Binder design against a bacterial GIY-YIG domain-containing protein

The target is a bacterial GIY-YIG domain-containing protein, or possibly one domain of it. The site consists of a beta strand and neighboring helices that mix hydrophobic side chains with arginines.

Target sequence: MNPVRDDKGWYTYVLRSKRDGKWYTGSTGDLRKRFKQHTDGEVSSTKHRGKLELIYYEMCRNEGDARSRELFLKSGMGKRYLQNRMKRFLSLTG

Starting 64-residue minibinder: DDNYKNMAEVAVVPMDRPGEVILSRYVDIAGEAMRKNPDIEYFHVFFDKKKAVVVTVLKPKPGQ

Structure prediction before any mutation:
Amino acid sequence: MNPVRDDKGWYTYVLRSKRDGKWYTGSTGDLRKRFKQHTDGEVSSTKHRGKLELIYYEMCRNEGDARSRELFLKSGMGKRYLQNRMKRFLSLTG
Amino acid sequence: DDNYKNMAEVAVVPMDRPGEVILSRYVDIAGEAMRKNPDIEYFHVFFDKKKAVVVTVLKPKPGQ
Repeated sequence: MNPVRDDKGWYTYVLRSKRDGKWYTGSTGDLRKRFKQHTDGEVSSTKHRGKLELIYYEMCRNEGDARSRELFLKSGMGKRYLQNRMKRFLSLTG
Repeated sequence: DDNYKNMAEVAVVPMDRPGEVILSRYVDIAGEAMRKNPDIEYFHVFFDKKKAVVVTVLKPKPGQ
């Protein structure tokens, strides 16, 4: 039995602090659980950041892709890429 | 710009209220979409206070 096949995907996500506007990027196999840990103050890296909002995620089919995406989105290049795409797509009010 | 041209569909989904309940729905929607549609390569979701923008990136048809 291969338990990895029961997980339906891997996620790379970005949170924004409502108090200082700074981003936090991570990856996880269970986005709902991980976001709840952040909002419950159980993650030391974000515990003191005030209210957190999820501004972006992407679903990958494997862990390696999600970790590579996490590394990219933590870089200055990745942040600029994501800001440009957010600006474009969030202006599509449809 | 290249990503816009490569996408099969961009959907704007209104949100009643922000919060963990809404997050749970969008995680479930993404997982269900990926399971039901093997043509989806990536699934991106952008949030603001009032909406989620769902961007579905389809696989190019591989050489068969």

All structures and changes in binding described here come from computation, not experiment. Each mutant is made from the running best, initially the starting design, and compared with it.

What does D1G do at the binder's N-terminus? It is computed to be neutral. The mutation removes a negative charge from a loop, but neither version has a reliable placement on the target from which to read contacts.

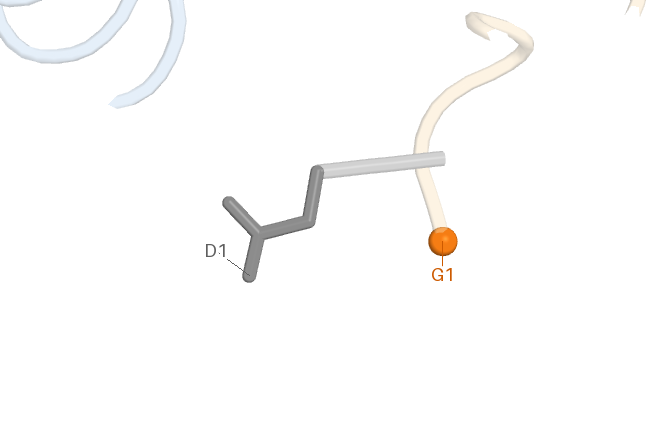
D1G, with the old side chain gray and the new residue orange; target residues, blue elsewhere, are too distant to be drawn. These views use one predicted model apiece and draw its polar contacts as dashes; the text goes by what most predictions agree on, which may be fewer bonds.

Does V55I matter in the binder's third strand? Predicted binding hardly changes. Isoleucine adds a carbon to a branched hydrophobic side chain, and the binding mode stays uncertain.

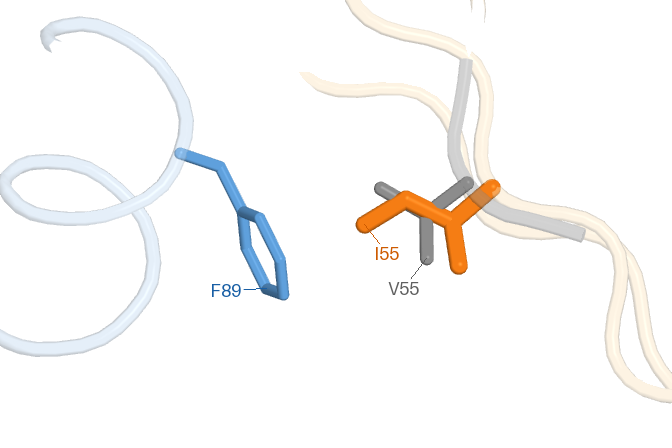
V55I, shown with target Phe89.

How does V12F fare in the binder's first strand? It is computed to be unfavorable. An aromatic ring needs more room than valine, but without a trustworthy model of either complex, the cause is unclear.

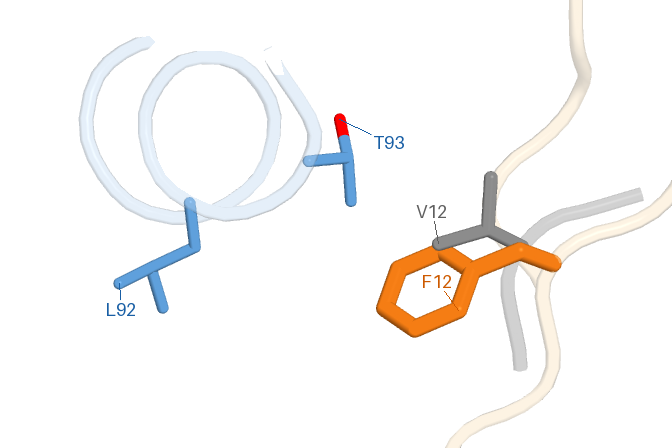
V12F, shown with target Leu92 and Thr93.

What about F47W in the binder's second strand? The prediction is unfavorable, so Phe47 stays. Tryptophan enlarges the ring and adds a polar NH, though again there are no dependable contacts to explain the result.

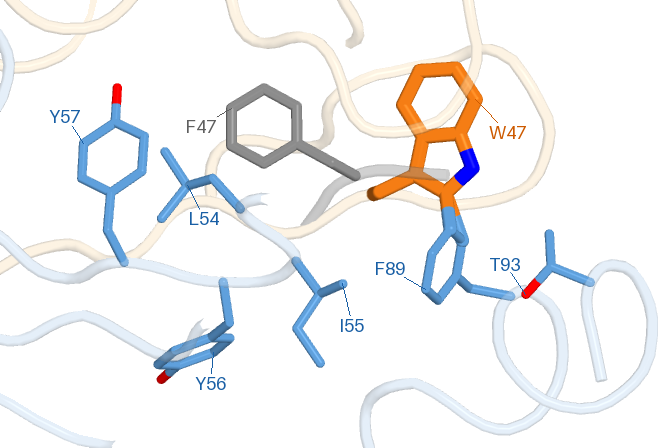
F47W with target Leu54 through Tyr57, Phe89 and Thr93.

What does V27I/K36R do in the binder's helix? The pair is computed to be neutral and is not kept. This mutant can be placed on the target: Ile27 rests against target Tyr11, Leu31 and Arg32, while Arg36 finds no lasting partner.

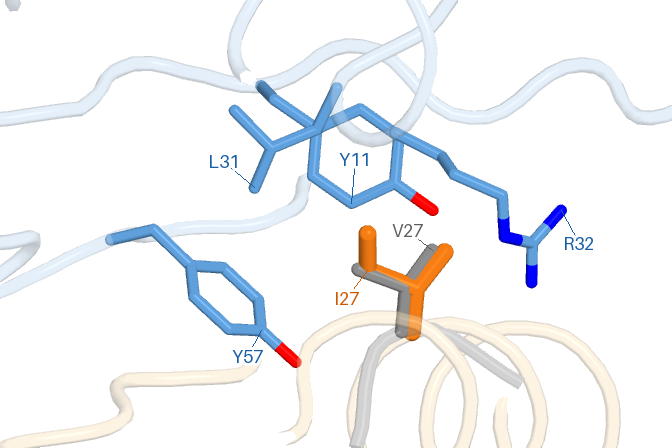
V27I with target Tyr11, Leu31, Arg32 and Tyr57.

What follows from Y26T in the same helix? It is computed to be strongly favorable and becomes the running best. The Tyr26 design has no well-defined binding mode, whereas Thr26 hydrogen bonds to target Tyr57. Plausibly, the shorter side chain lets the helix settle against the target while still offering a hydroxyl.

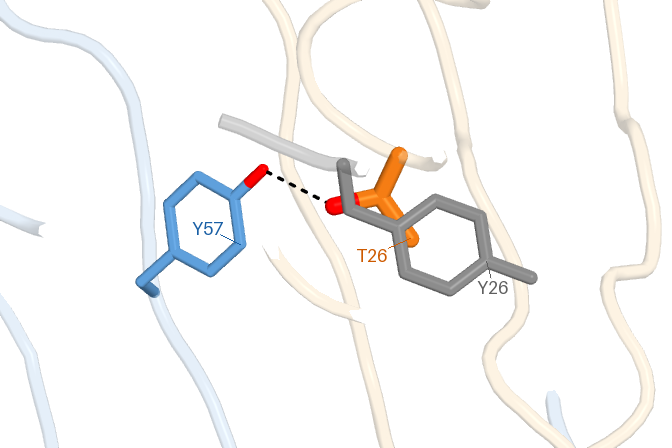
Y26T beside target Tyr57.

How does F43V affect the binder's second strand? The computed effect is favorable, and Val43 joins Thr26 in the running best. Phe43 lies against target Tyr57 and Met59; valine gives up that packing but keeps the backbone hydrogen bond with Met59. Binder Thr26 gains a backbone hydrogen bond to target Tyr57, and binder Met34 gains packing and a backbone hydrogen bond with target Arg61. Although some packing on target Thr93 and Tyr57 is lost elsewhere, removing the ring may seat the helix better.

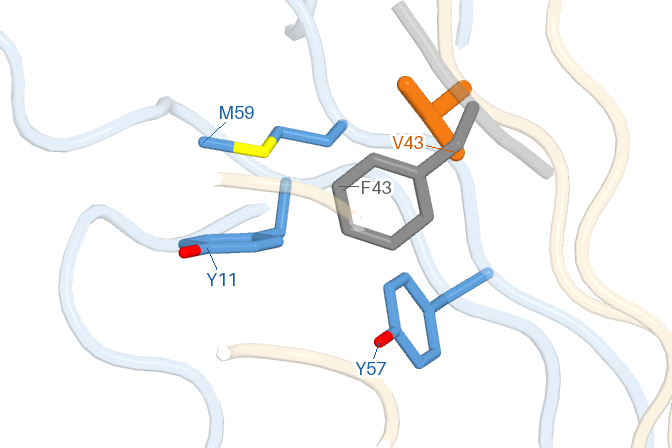
F43V with target Tyr11, Tyr57 and Met59.

What happens when G31Q adds a side chain to the binder's helix? The mutation is computed to be neutral and is left behind. Glycine only grazes target Met59, whereas glutamine packs against it and hydrogen bonds to target Tyr11. The cost of ordering a flexible polar side chain may cancel those gains.

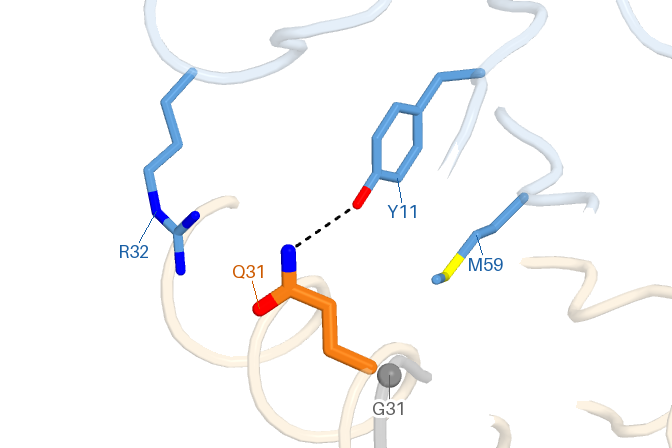
G31Q with target Tyr11, Arg32 and Met59.

How does L23G/S24N fare earlier in that helix? It is computed to be unfavorable. Leu23 nestles among target Leu31, Phe35 and Tyr57, while glycine merely brushes target Leu54. Asn24 still touches target Arg32 but lacks serine's hydrogen bonds to it. Binder Tyr4 and Met7 also lose packing. Lost hydrophobic burial and lost hydrogen bonds are both plausible causes, and this mutant cannot separate them.

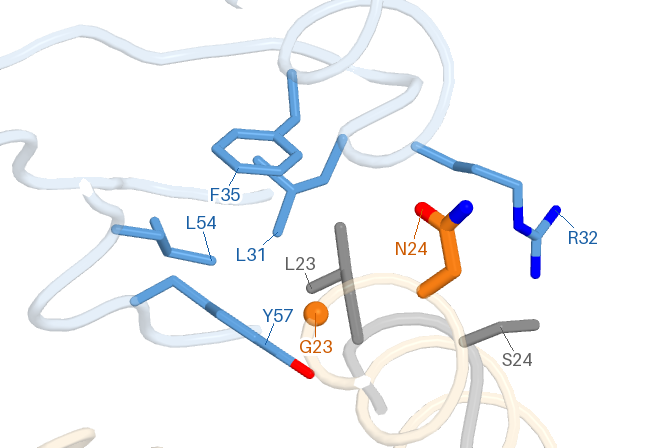
L23G/S24N with target Leu31, Arg32, Phe35, Leu54 and Tyr57.

Does I40T make a difference in a binder loop? The prediction is neutral, and Ile40 remains. Both residues make a backbone hydrogen bond to target Arg61, which probably depends little on the side chain.

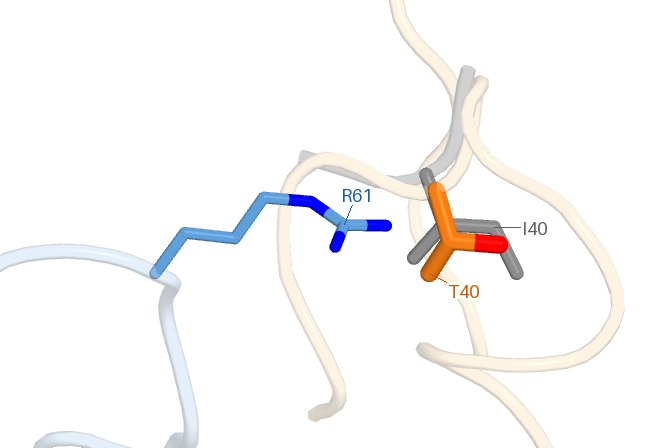
I40T beside target Arg61.

What is the effect of A30R/G31Q in the binder's helix? The pair is computed to be strongly unfavorable. Arg30 keeps alanine's packing against target Met59 and adds a hydrogen bond to target Tyr11, while Gln31 only skims target Arg5 and Asp7. Binder Thr26 loses its backbone hydrogen bond to target Tyr57, and binder Val27 and Met7 lose packing. Since G31Q alone is neutral, the likely cause is the bulky arginine displacing the helix, either by itself or together with glutamine.

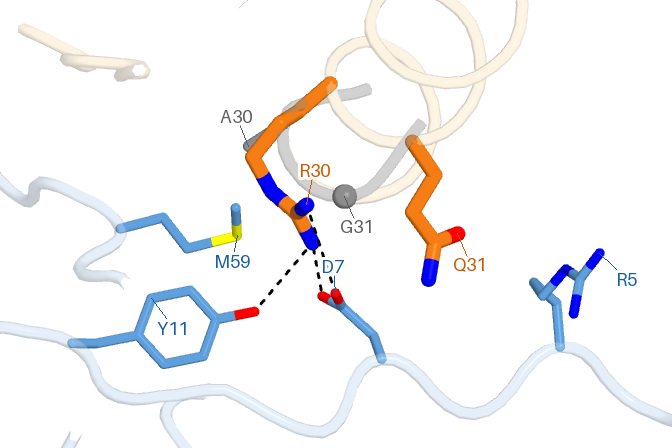
A30R/G31Q with target Arg5, Asp7, Tyr11 and Met59.

What does V55N do by making a third-strand position polar? It is computed to be neutral, and binder Val55 stays. Both side chains touch target Phe89. Elsewhere, binder His44 loses its hydrogen bond to target Tyr56 and binder Phe46 loses some packing, while binder Leu23 and Tyr42 gain some, perhaps in compensation.

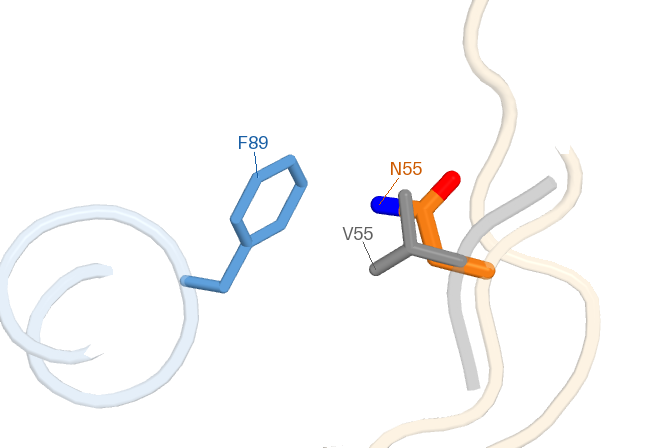
V55N beside target Phe89.

How does K51M fare in the same strand? Predicted binding is about the same, so lysine is retained. Lys51 lies against target Leu90 and hydrogen bonds to its backbone, whereas methionine leans on target Thr93, apparently an even trade.

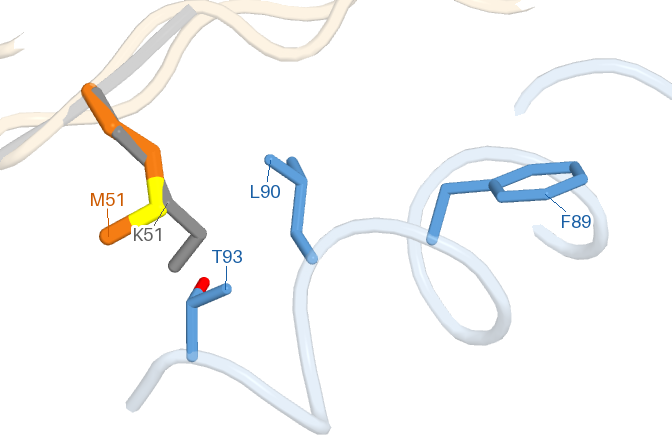
K51M with target Phe89, Leu90 and Thr93.

What comes of E9I/V57E in the binder's first and third strands? The pair is computed to be favorable, and both mutations enter the running best. Neither original residue contacts the target consistently. Ile9 now packs against target Phe89, Glu57 just reaches target Tyr81, and binder Val12, Lys51 and Val53 gain contact with target Thr93. A hydrophobic side chain should suit Phe89 better than a carboxylate, but neither mutation is tested alone.

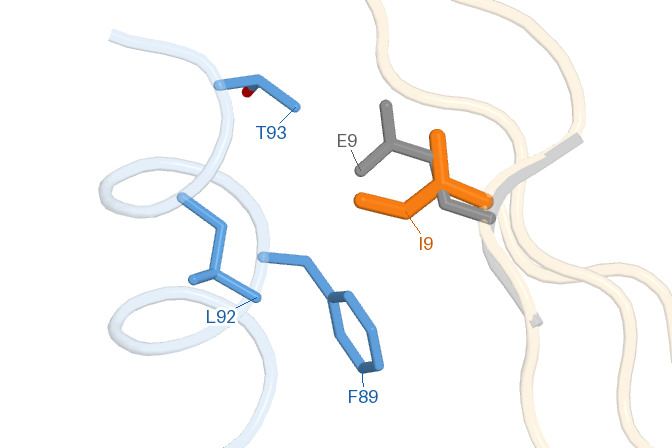
E9I with target Phe89, Leu92 and Thr93.

Does the charge reversal E41K matter in the binder's second strand? It is computed to be neutral and is not adopted. Either residue makes only glancing contact with target Met59 and Cys60, so its charge seems to have little to act on.

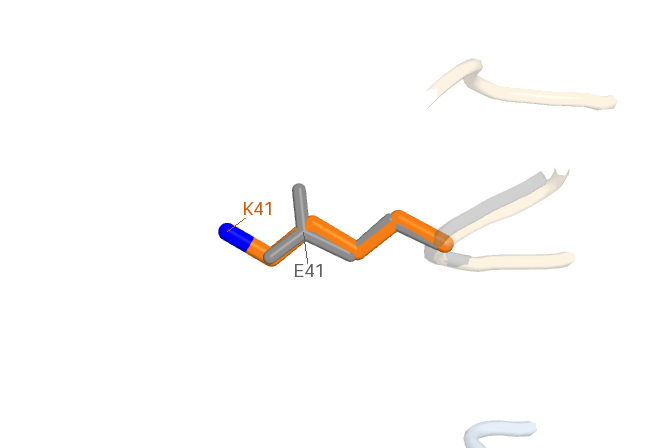
E41K, with no target residue near enough to be drawn.

What does V43H/K50Y do in that strand and the following loop? The computed outcome is unfavorable. His43 preserves the backbone hydrogen bond with target Met59, while Tyr50 loses lysine's faint contact with target Gly94. Some packing is gained elsewhere, but binder Ser24 loses its backbone hydrogen bond to target Arg32. A poor fit for rings at position 43 would agree with the F43V result, although K50Y may contribute.

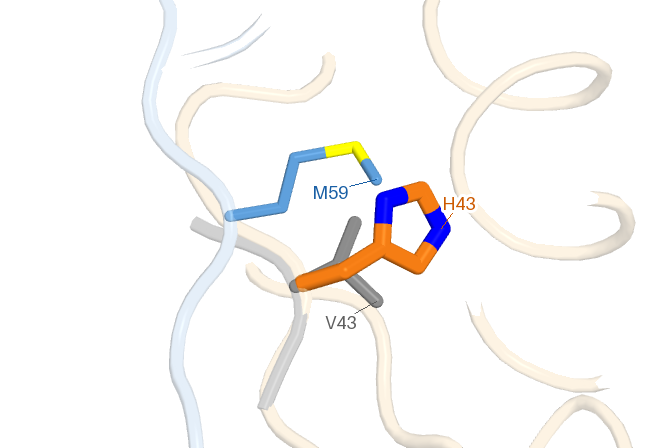
V43H beside target Met59.

How does D28E/Y42R fare in the binder's helix and second strand? It is computed to be neutral, leaving the running best unchanged. Glu28 loses aspartate's salt bridge with target Arg32, and binder Ser24 loses its hydrogen bonds there too. Tyr42 rests on target Cys60 and Arg69, whereas Arg42 forms a salt bridge with target Glu58 but sits near the like charge of Arg69. These gains and losses may cancel.

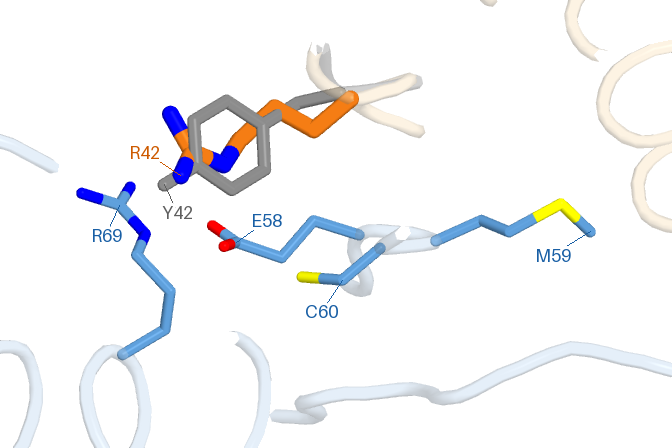
Y42R with target Glu58, Met59, Cys60 and Arg69.

The best design overall carries E9I/Y26T/F43V/V57E and is predicted to bind far better than the start.

Final sequence: DDNYKNMAIVAVVPMDRPGEVILSRTVDIAGEAMRKNPDIEYVHVFFDKKKAVVVTELKPKPGQ

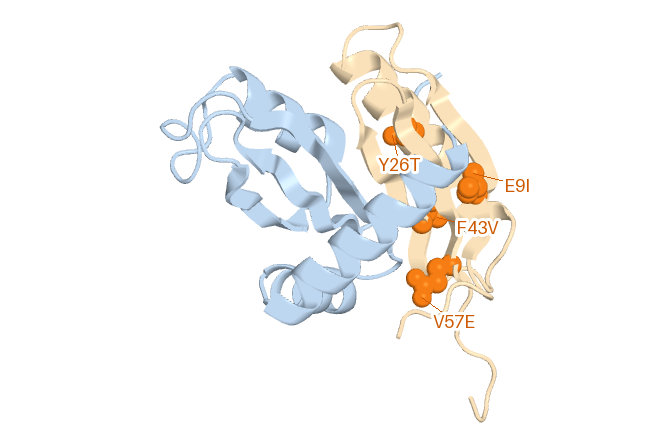
The final complex, with the target pale blue, the binder pale orange and the side chains that differ from the start as orange spheres.

The predictions favor a binder that pairs with the target's strand and covers the hydrophobic patches on either side. Binder Val43, Val45 and Phe47 form backbone hydrogen bonds with target Met59, Tyr57 and Ile55, respectively. On one side, hydrophobic binder Leu23 covers target Leu31, Phe35 and Tyr57, while the short polar side chains of binder Ser24 and Asp28 hold target Arg32. On the other, binder Tyr4, Met7, Ile9, Phe46 and Val55 surround target Phe89 with aromatic and aliphatic groups. Binder Met34, Asn37 and Ile40 add backbone hydrogen bonds to target Arg61.

The clearest predicted preferences are for compact binder side chains: threonine over tyrosine at 26, and valine over phenylalanine at 43. Isoleucine at 9 is favored together with glutamate at 57. The predictions argue against arginine at 30 beside glutamine at 31, against giving up Leu23 and Ser24 together, and against V43H/K50Y. Larger residues at 12 and 47 are also disfavored, at least in the starting design. Binder positions 40, 41, 51 and 55 tolerate the mutations tried, and an added hydrogen bond or salt bridge does not by itself ensure better predicted binding.